# Editing a minibinder against an Arabidopsis Gnk2-homologous domain

Our target was the Gnk2-homologous domain of putative cysteine-rich receptor-like protein kinase 39 from Arabidopsis thaliana.

Target sequence: VGCTGSFFNGNSSYAQNRRDLFSTLPNKVVTNGGFYNSSLGKSPNIVHAVALCGRGYEQQACIRCVDSAIQGILTTTSCLNRVDSFTWDKDEEDNVSCLVSTSNHST

Starting minibinder: GKMLPSVAIKFKDFTINLAFNEKTGVLYILVLYSDGSYIYEDIQVPESLRREIVRIFRRVLGNGDQASLDVKNKEQRKKAEKLLEDIEKVVGL

Structure prediction before any mutation:
Amino acid sequence: VGCTGSFFNGNSSYAQNRRDLFSTLPNKVVTNGGFYNSSLGKSPNIVHAVALCGRGYEQQACIRCVDSAIQGILTTTSCLNRVDSFTWDKDEEDNVSCLVSTSNHST
Amino acid sequence: GKMLPSVAIKFKDFTINLAFNEKTGVLYILVLYSDGSYIYEDIQVPESLRREIVRIFRRVLGNGDQASLDVKNKEQRKKAEKLLEDIEKVVGL
Repeated sequence: VGCTGSFFNGNSSYAQNRRDLFSTLPNKVVTNGGFYNSSLGKSPNIVHAVALCGRGYEQQACIRCVDSAIQGILTTTSCLNRVDSFTWDKDEEDNVSCLVSTSNHST
Repeated sequence: GKMLPSVAIKFKDFTINLAFNEKTGVLYILVLYSDGSYIYEDIQVPESLRREIVRIFRRVLGNGDQASLDVKNKEQRKKAEKLLEDIEKVVGL
């Protein structure tokens, strides 16, 4: 997991908005053909999120990859509560790669 | 799941996300703009060049798997520019 930017409080509206977006990403990425971006909240607590599965993905493998990537962001101690966080994950058994990214800015 | 070697480069108005799967040889490139538009490419790297791509990523990542670079920091910008230059040379972008 890579990260930069400022920190947010775990009890903040930003934290809640990020959790809400994360809950939607695994299904939304597959229903949107392998790429999904969305935003939730209002400035200064707006969260921008992206999910992507590499071409040729199998649907359930993409869902599992994105869900695993989200858990990686939530549990990597060096990146806890950093507003700009991302990970690229793979599952060699299912031959899928995926990206999850969040930020407070539209880049 | 296991992490791919990957680098996110934050520019003022866009981000470049790069990742490489050495086993499949696929180089992932995602450019994400502030308006939500994007460019996504996956590039098949010939097997003979895969180790070179890995070495280029390792120069930035060291022992880690993933890193963010912000071009507002001068040293991080130098690393980002070198990474992009070296990738372009290998894959012909």

Every structure and every change in binding here came from a model's predictions, and none was measured.

## Tyr7, Ser36 and Phe38

We began with tyrosine in place of the binder's Val7, serine in place of Gly36 and phenylalanine in place of Tyr38, which together were predicted to be tolerated. Position 7 still only grazed target Phe86. On strand 4, Ser36 kept the backbone hydrogen bond to target Asn37, and Phe38 still lay against target Phe35, suggesting that the hydroxyl was dispensable. The starting design remained the running best.

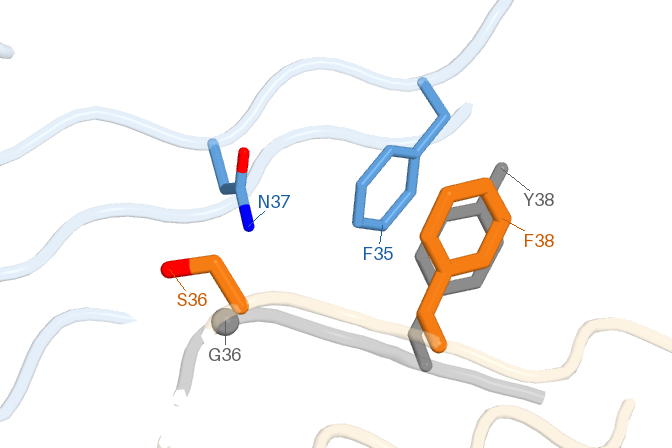
Serine in place of Gly36 and phenylalanine in place of Tyr38, with old side chains gray, new ones orange, and target Phe35 and Asn37 blue. In every panel, a dashed line is a polar contact in that particular model; the text goes by what most predictions agree on, which may be fewer bonds.

## Tyr30 and Pro34

With tyrosine in place of Leu30 and proline in place of Ser34, predicted affinity decreased. On strand 3, Tyr30 kept leucine's contacts with target Phe35 and Leu52 and added Val50 and Leu99, while binder Leu32 lost Val50. Loop position 34 stayed peripheral. The contacts offered no clear explanation, and both edits were dropped.

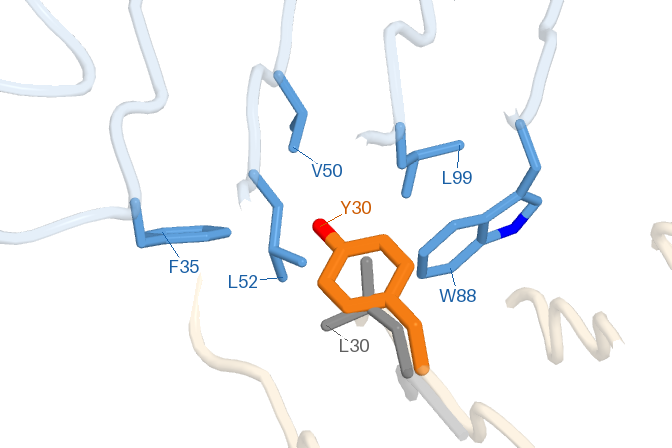
Tyrosine in place of Leu30, among target Phe35, Val50, Leu52, Trp88 and Leu99.

## His3 and Val6

Histidine in place of Met3, with valine in place of Ser6, was predicted to be severely damaging. His3 gained a hydrogen bond to target Asp89, and Val6 touched target Phe86 as well as Trp88. However, binder Lys2 and Leu30 lost their packing against target Lys90 and Phe35, respectively. Those losses may have outweighed the gains, and neither edit was kept.

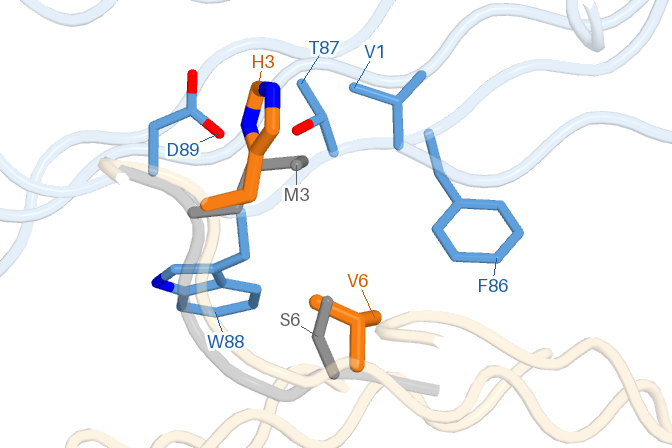
Histidine in place of Met3 and valine in place of Ser6, near target Val1, Phe86, Trp88 and Asp89.

## Ile3 and Ile18

Isoleucine in place of both Met3 and Leu18 left predicted affinity about the same. Before and after, loop position 3 and strand position 18 merely brushed the target around Trp88, so these hydrophobic swaps probably had little to disturb. The running best stood.

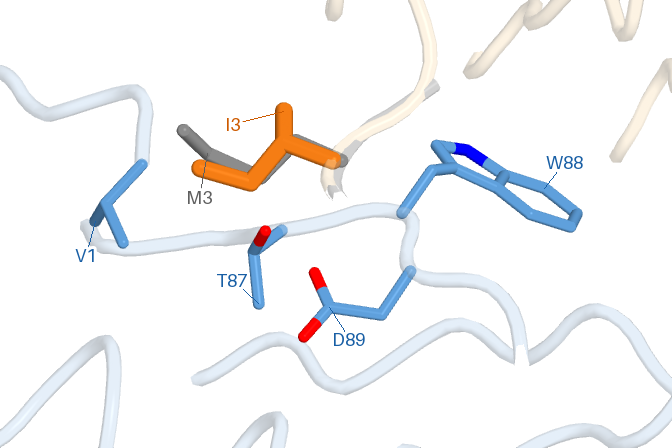
Isoleucine in place of Met3, beside target Val1, Thr87, Trp88 and Asp89.

## Met19 and Tyr21

The next candidate had methionine in place of Ala19 and tyrosine in place of Asn21, and was predicted to bind far more weakly. On strand 2, Ala19 had rested against target Trp88, with Asn21 near target Lys90 and Ser97. The larger side chains may not have fitted, but the model could not place this binder reliably, so crowding was only a guess. The candidate was discarded.

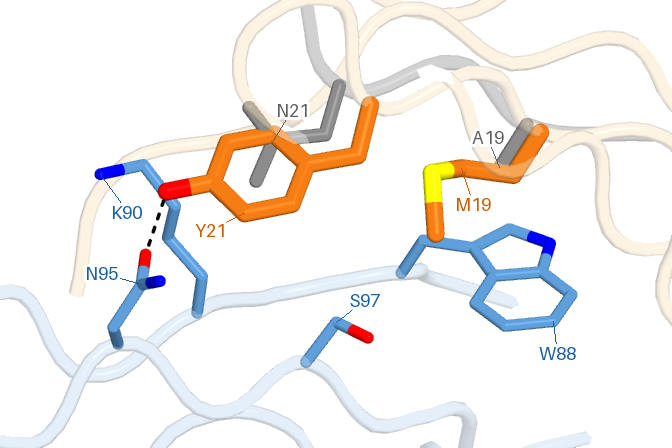
Tyrosine in place of Asn21 and methionine in place of Ala19, with target Trp88, Lys90, Asn95 and Ser97.

## His21 and Thr66

Histidine in place of Asn21 and threonine in place of Gln66 were predicted to be tolerated. His21 reached target Lys90 and hydrogen-bonded to Asp94. On strand 5, the shorter Thr66 held on to target Val1 and Phe86 but lost glutamine's hydrogen bonds to Thr87 and Trp88. Gains and losses may have cancelled, and we stayed with the starting design.

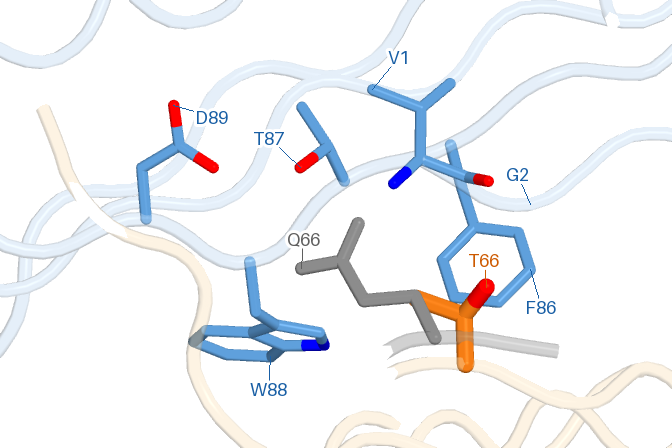
Threonine in place of Gln66, facing target Val1, Phe86, Thr87 and Trp88.

## Asn34 and Asp40

Predicted affinity decreased sharply with asparagine in place of Ser34 and aspartate in place of Tyr40. Asn34 made hydrogen bonds to target Asn37 and Thr107, while position 40 traded packing against target Leu52 for a salt bridge to Arg55. The binder shifted, and its Lys2 and Leu4 lost their original backbone pairing with the target. The new polar contacts apparently could not compensate, and the edits were dropped.

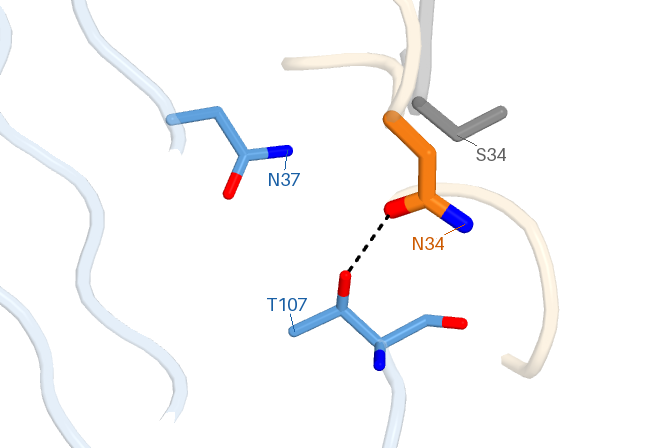
Asparagine in place of Ser34, near target Asn37 and Thr107, with the old binder laid onto the new pose.

## Tyr1, Trp8 and Met19

Tyrosine in place of Gly1, tryptophan in place of Ala8 and methionine in place of Ala19 were together predicted to be highly damaging. The alanines had sat against target Phe86 and Trp88, and no trustworthy binding arrangement emerged for this candidate, which was set aside. Both candidates carrying Met19 had now behaved this way, hinting at limited room there, although neither isolated that edit.

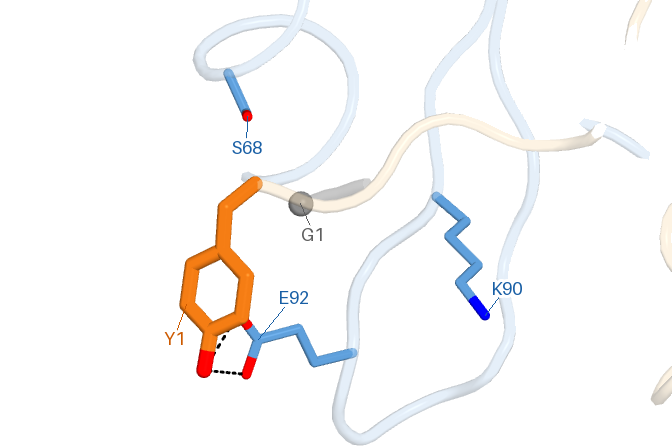
Tyrosine in place of Gly1, with target Ser68, Lys90 and Glu92.

## Arg1 and Asn70

With arginine in place of Gly1 and asparagine in place of Asp70, the binder was predicted to bind more tightly. Glycine had hardly reached the target. The long, positive arginine formed a salt bridge with target Asp89 and hydrogen bonds to target Thr87 and the backbone of target Ser68. Asn70 only skimmed target Thr4, so arginine seemed the likelier contributor, though it was not tested alone. Both edits entered the running best.

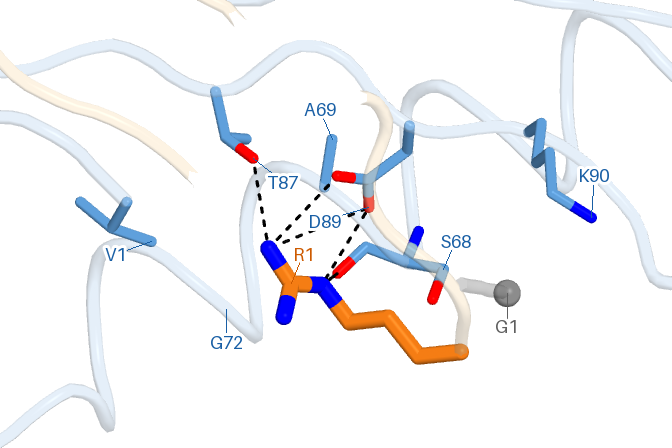
Arginine in place of Gly1, among target Ser68, Gly72, Thr87 and Asp89.

## Arg10 and Glu42

Arginine in place of Lys10 and glutamate in place of Asp42 were predicted to be advantageous. On strand 1, position 10 lost its salt bridge to target Asp84 but stayed against His105. On strand 4, position 42 exchanged its salt bridge with target Arg55 for a hydrogen bond to that residue's backbone, and binder Tyr40 also gained a hydrogen bond to Arg55. Perhaps this edge fitted better, though the contacts left the reason unclear. Both edits were carried forward.

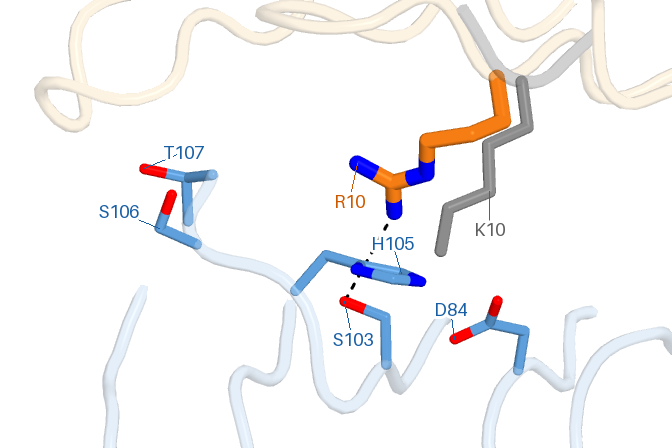
Arginine in place of Lys10, near target Asp84, His105 and Thr107.

## Ile4 and Pro68

Isoleucine in place of Leu4 and proline in place of the binder's Ser68 made little difference to predicted affinity. Ile4 preserved the backbone pairing with target Trp88. Pro68, which has no hydroxyl, lost the hydrogen bond to target Cys3 but gained packing against target Phe86, possibly an even trade. The running best was unchanged.

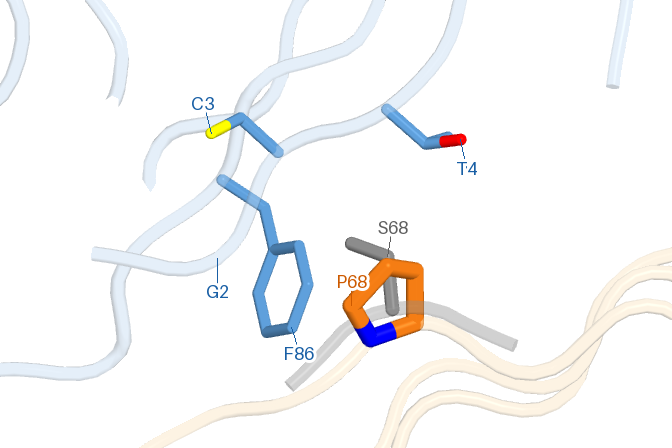
Proline in place of binder Ser68, beside target Gly2, Cys3, Thr4 and Phe86.

## Asn6, Ser28 and Met32

A candidate with asparagine in place of Ser6, serine in place of Tyr28 and methionine in place of Leu32 was predicted to bind much more weakly. Positions 6 and 28 still touched target Trp88, but Ser28 lost tyrosine's contacts with target Ser97, and position 32 moved from target Thr107 to Val50. The binder shifted, taking its Ala8 off target Phe86. Losing the ring may have removed a support, though any of the edits could have contributed. None was kept.

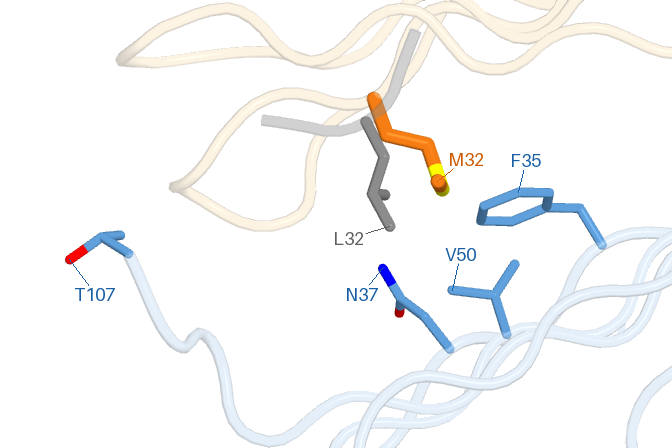
Methionine in place of Leu32, with target Phe35, Asn37, Val50 and Thr107.

## Phe17, Leu79 and Leu90

Predicted affinity increased slightly with phenylalanine in place of Asn17 and leucine in place of both Lys79 and Val90. On strand 2, asparagine had touched target Trp88 and Leu99, and the ring extended that reach to Phe86 and Ser101. Covering this largely hydrophobic patch plausibly helped. The leucines, on helix 2, made no lasting target contact, although an indirect effect remained possible. This candidate became the running best.

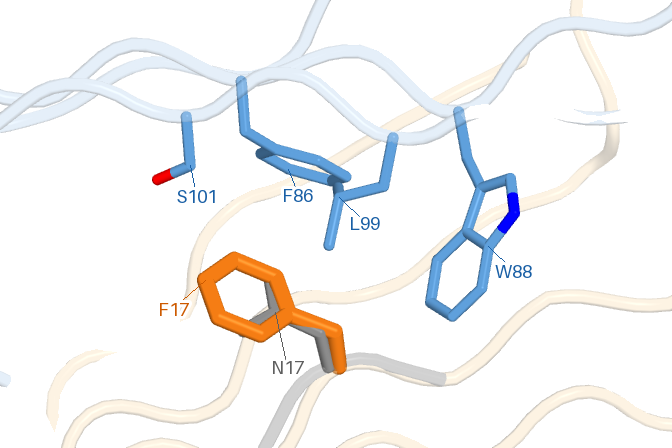
Phenylalanine in place of Asn17, against target Phe86, Trp88, Leu99 and Ser101.

## Gly1 and Pro6

Glycine in place of Arg1, with proline in place of Ser6, was predicted to be very damaging. Arginine's salt bridge to target Asp89 disappeared, along with its hydrogen bonds to target Ser68 and Thr87. Pro6 touched target Phe86 and Trp88, but binder Lys2 and Leu4 lost their backbone pairing with the target. Proline restricts the backbone and might have distorted this stretch. We kept the running best.

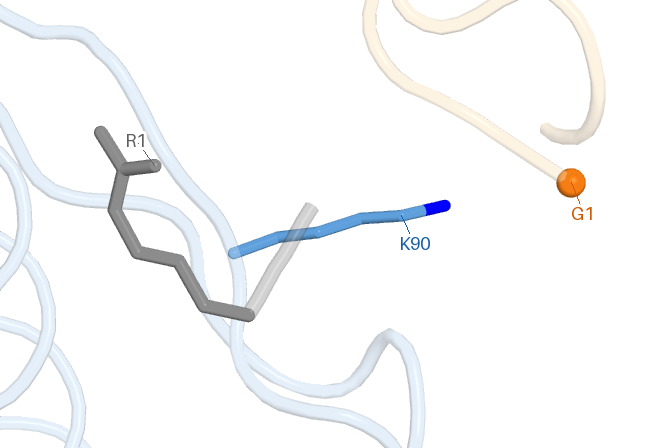
Glycine in place of Arg1, near target Lys90, with the old binder laid onto the new pose.

## Ala6, Ile7 and Tyr17

Alanine in place of Ser6, isoleucine in place of Val7 and tyrosine in place of Phe17 were predicted to be tolerated. Ala6 met target Phe86 as serine had, and position 7 stayed marginal. Tyr17 covered the same patch as phenylalanine and added a hydrogen bond to target Ser101, suggesting that the ring mattered more than the hydroxyl. These edits were not carried forward.

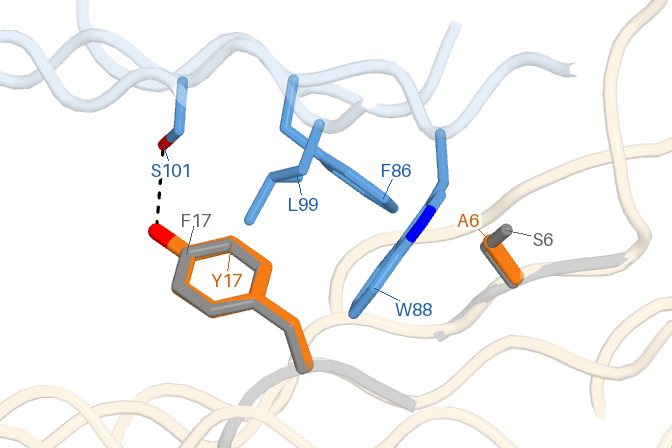
Tyrosine in place of Phe17 and alanine in place of Ser6, with target Phe86, Trp88, Leu99 and Ser101.

## Phe38 and Asp42

Predicted affinity held steady with phenylalanine in place of Tyr38 and aspartate in place of Glu42. Phe38 again lay against target Phe35. Asp42 regained the salt bridge to target Arg55 but gave up the hydrogen bond to its backbone, and binder Tyr40 lost its own bond to Arg55. Either acid therefore seemed workable, a caution against crediting glutamate for the earlier gain. The running best stood.

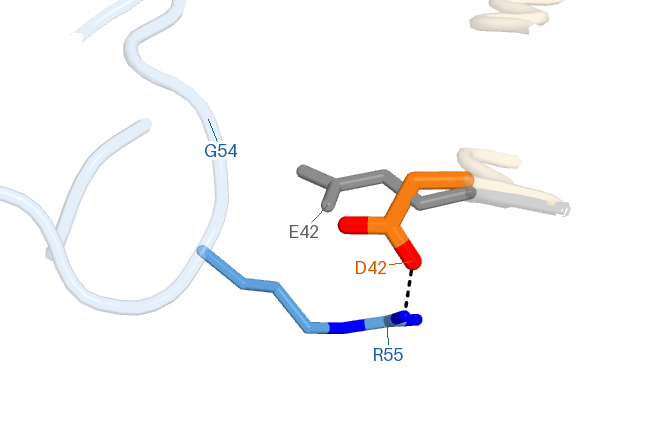
Aspartate in place of Glu42, beside target Gly54 and Arg55.

## Ser2 and Asn68

With serine in place of Lys2 and asparagine in place of the binder's Ser68, the candidate was predicted to bind about as tightly. Ser2 lost the salt bridge to target Glu92 but kept the backbone pairing with target Lys90, which may have mattered more. Asn68 exchanged contact with target Cys3 for Phe86. Neither edit was retained.

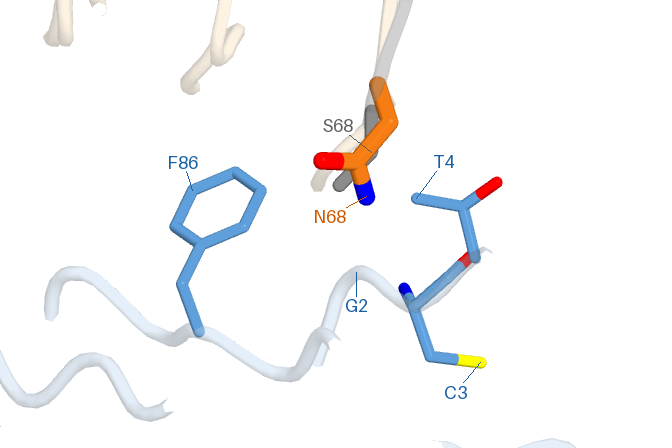
Asparagine in place of binder Ser68, near target Gly2, Cys3, Thr4 and Phe86.

## The combined edits and what the target favored

The best design overall carried Arg1, Arg10, Phe17, Glu42, Asn70, Leu79 and Leu90. It was predicted to bind far more tightly than the starting design, with a confidently modelled interface.

Final sequence: RKMLPSVAIRFKDFTIFLAFNEKTGVLYILVLYSDGSYIYEEIQVPESLRREIVRIFRRVLGNGDQASLNVKNKEQRKLAEKLLEDIEKLVGL

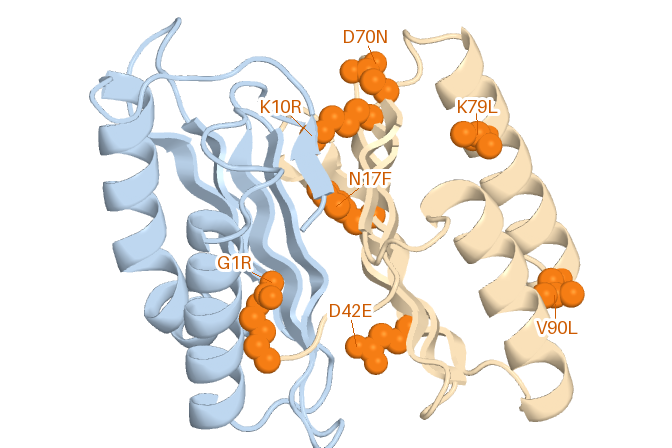
The final complex, with the target pale blue, the binder pale orange and side chains that differ from the start as orange spheres.

So what did this target want? The predictions favored hydrophobic cover for its Phe86, Trp88 and Leu99, with an aromatic ring at binder position 17 and small residues at 6, 8 and 19. Binder Tyr28, Leu30, Tyr40 and a ring at 38 extended that cover toward target Phe35 and Leu52.

Around the rim, they favored arginine at binder position 1 facing target Asp89, either acid at 42 facing target Arg55, and backbone pairing of binder positions 2 and 4 with target Lys90 and Trp88.

They disfavored candidates that put bulk at binder positions 8 or 19, put valine, asparagine or proline at 6, or replaced Tyr28 or Tyr40 with small polar residues. Because edits always came in groups, each preference remained an inference. Across the series, extra hydrogen bonds or salt bridges did not reliably raise predicted affinity, and the largest predicted losses usually came when the binder's placement or backbone pairing was disturbed.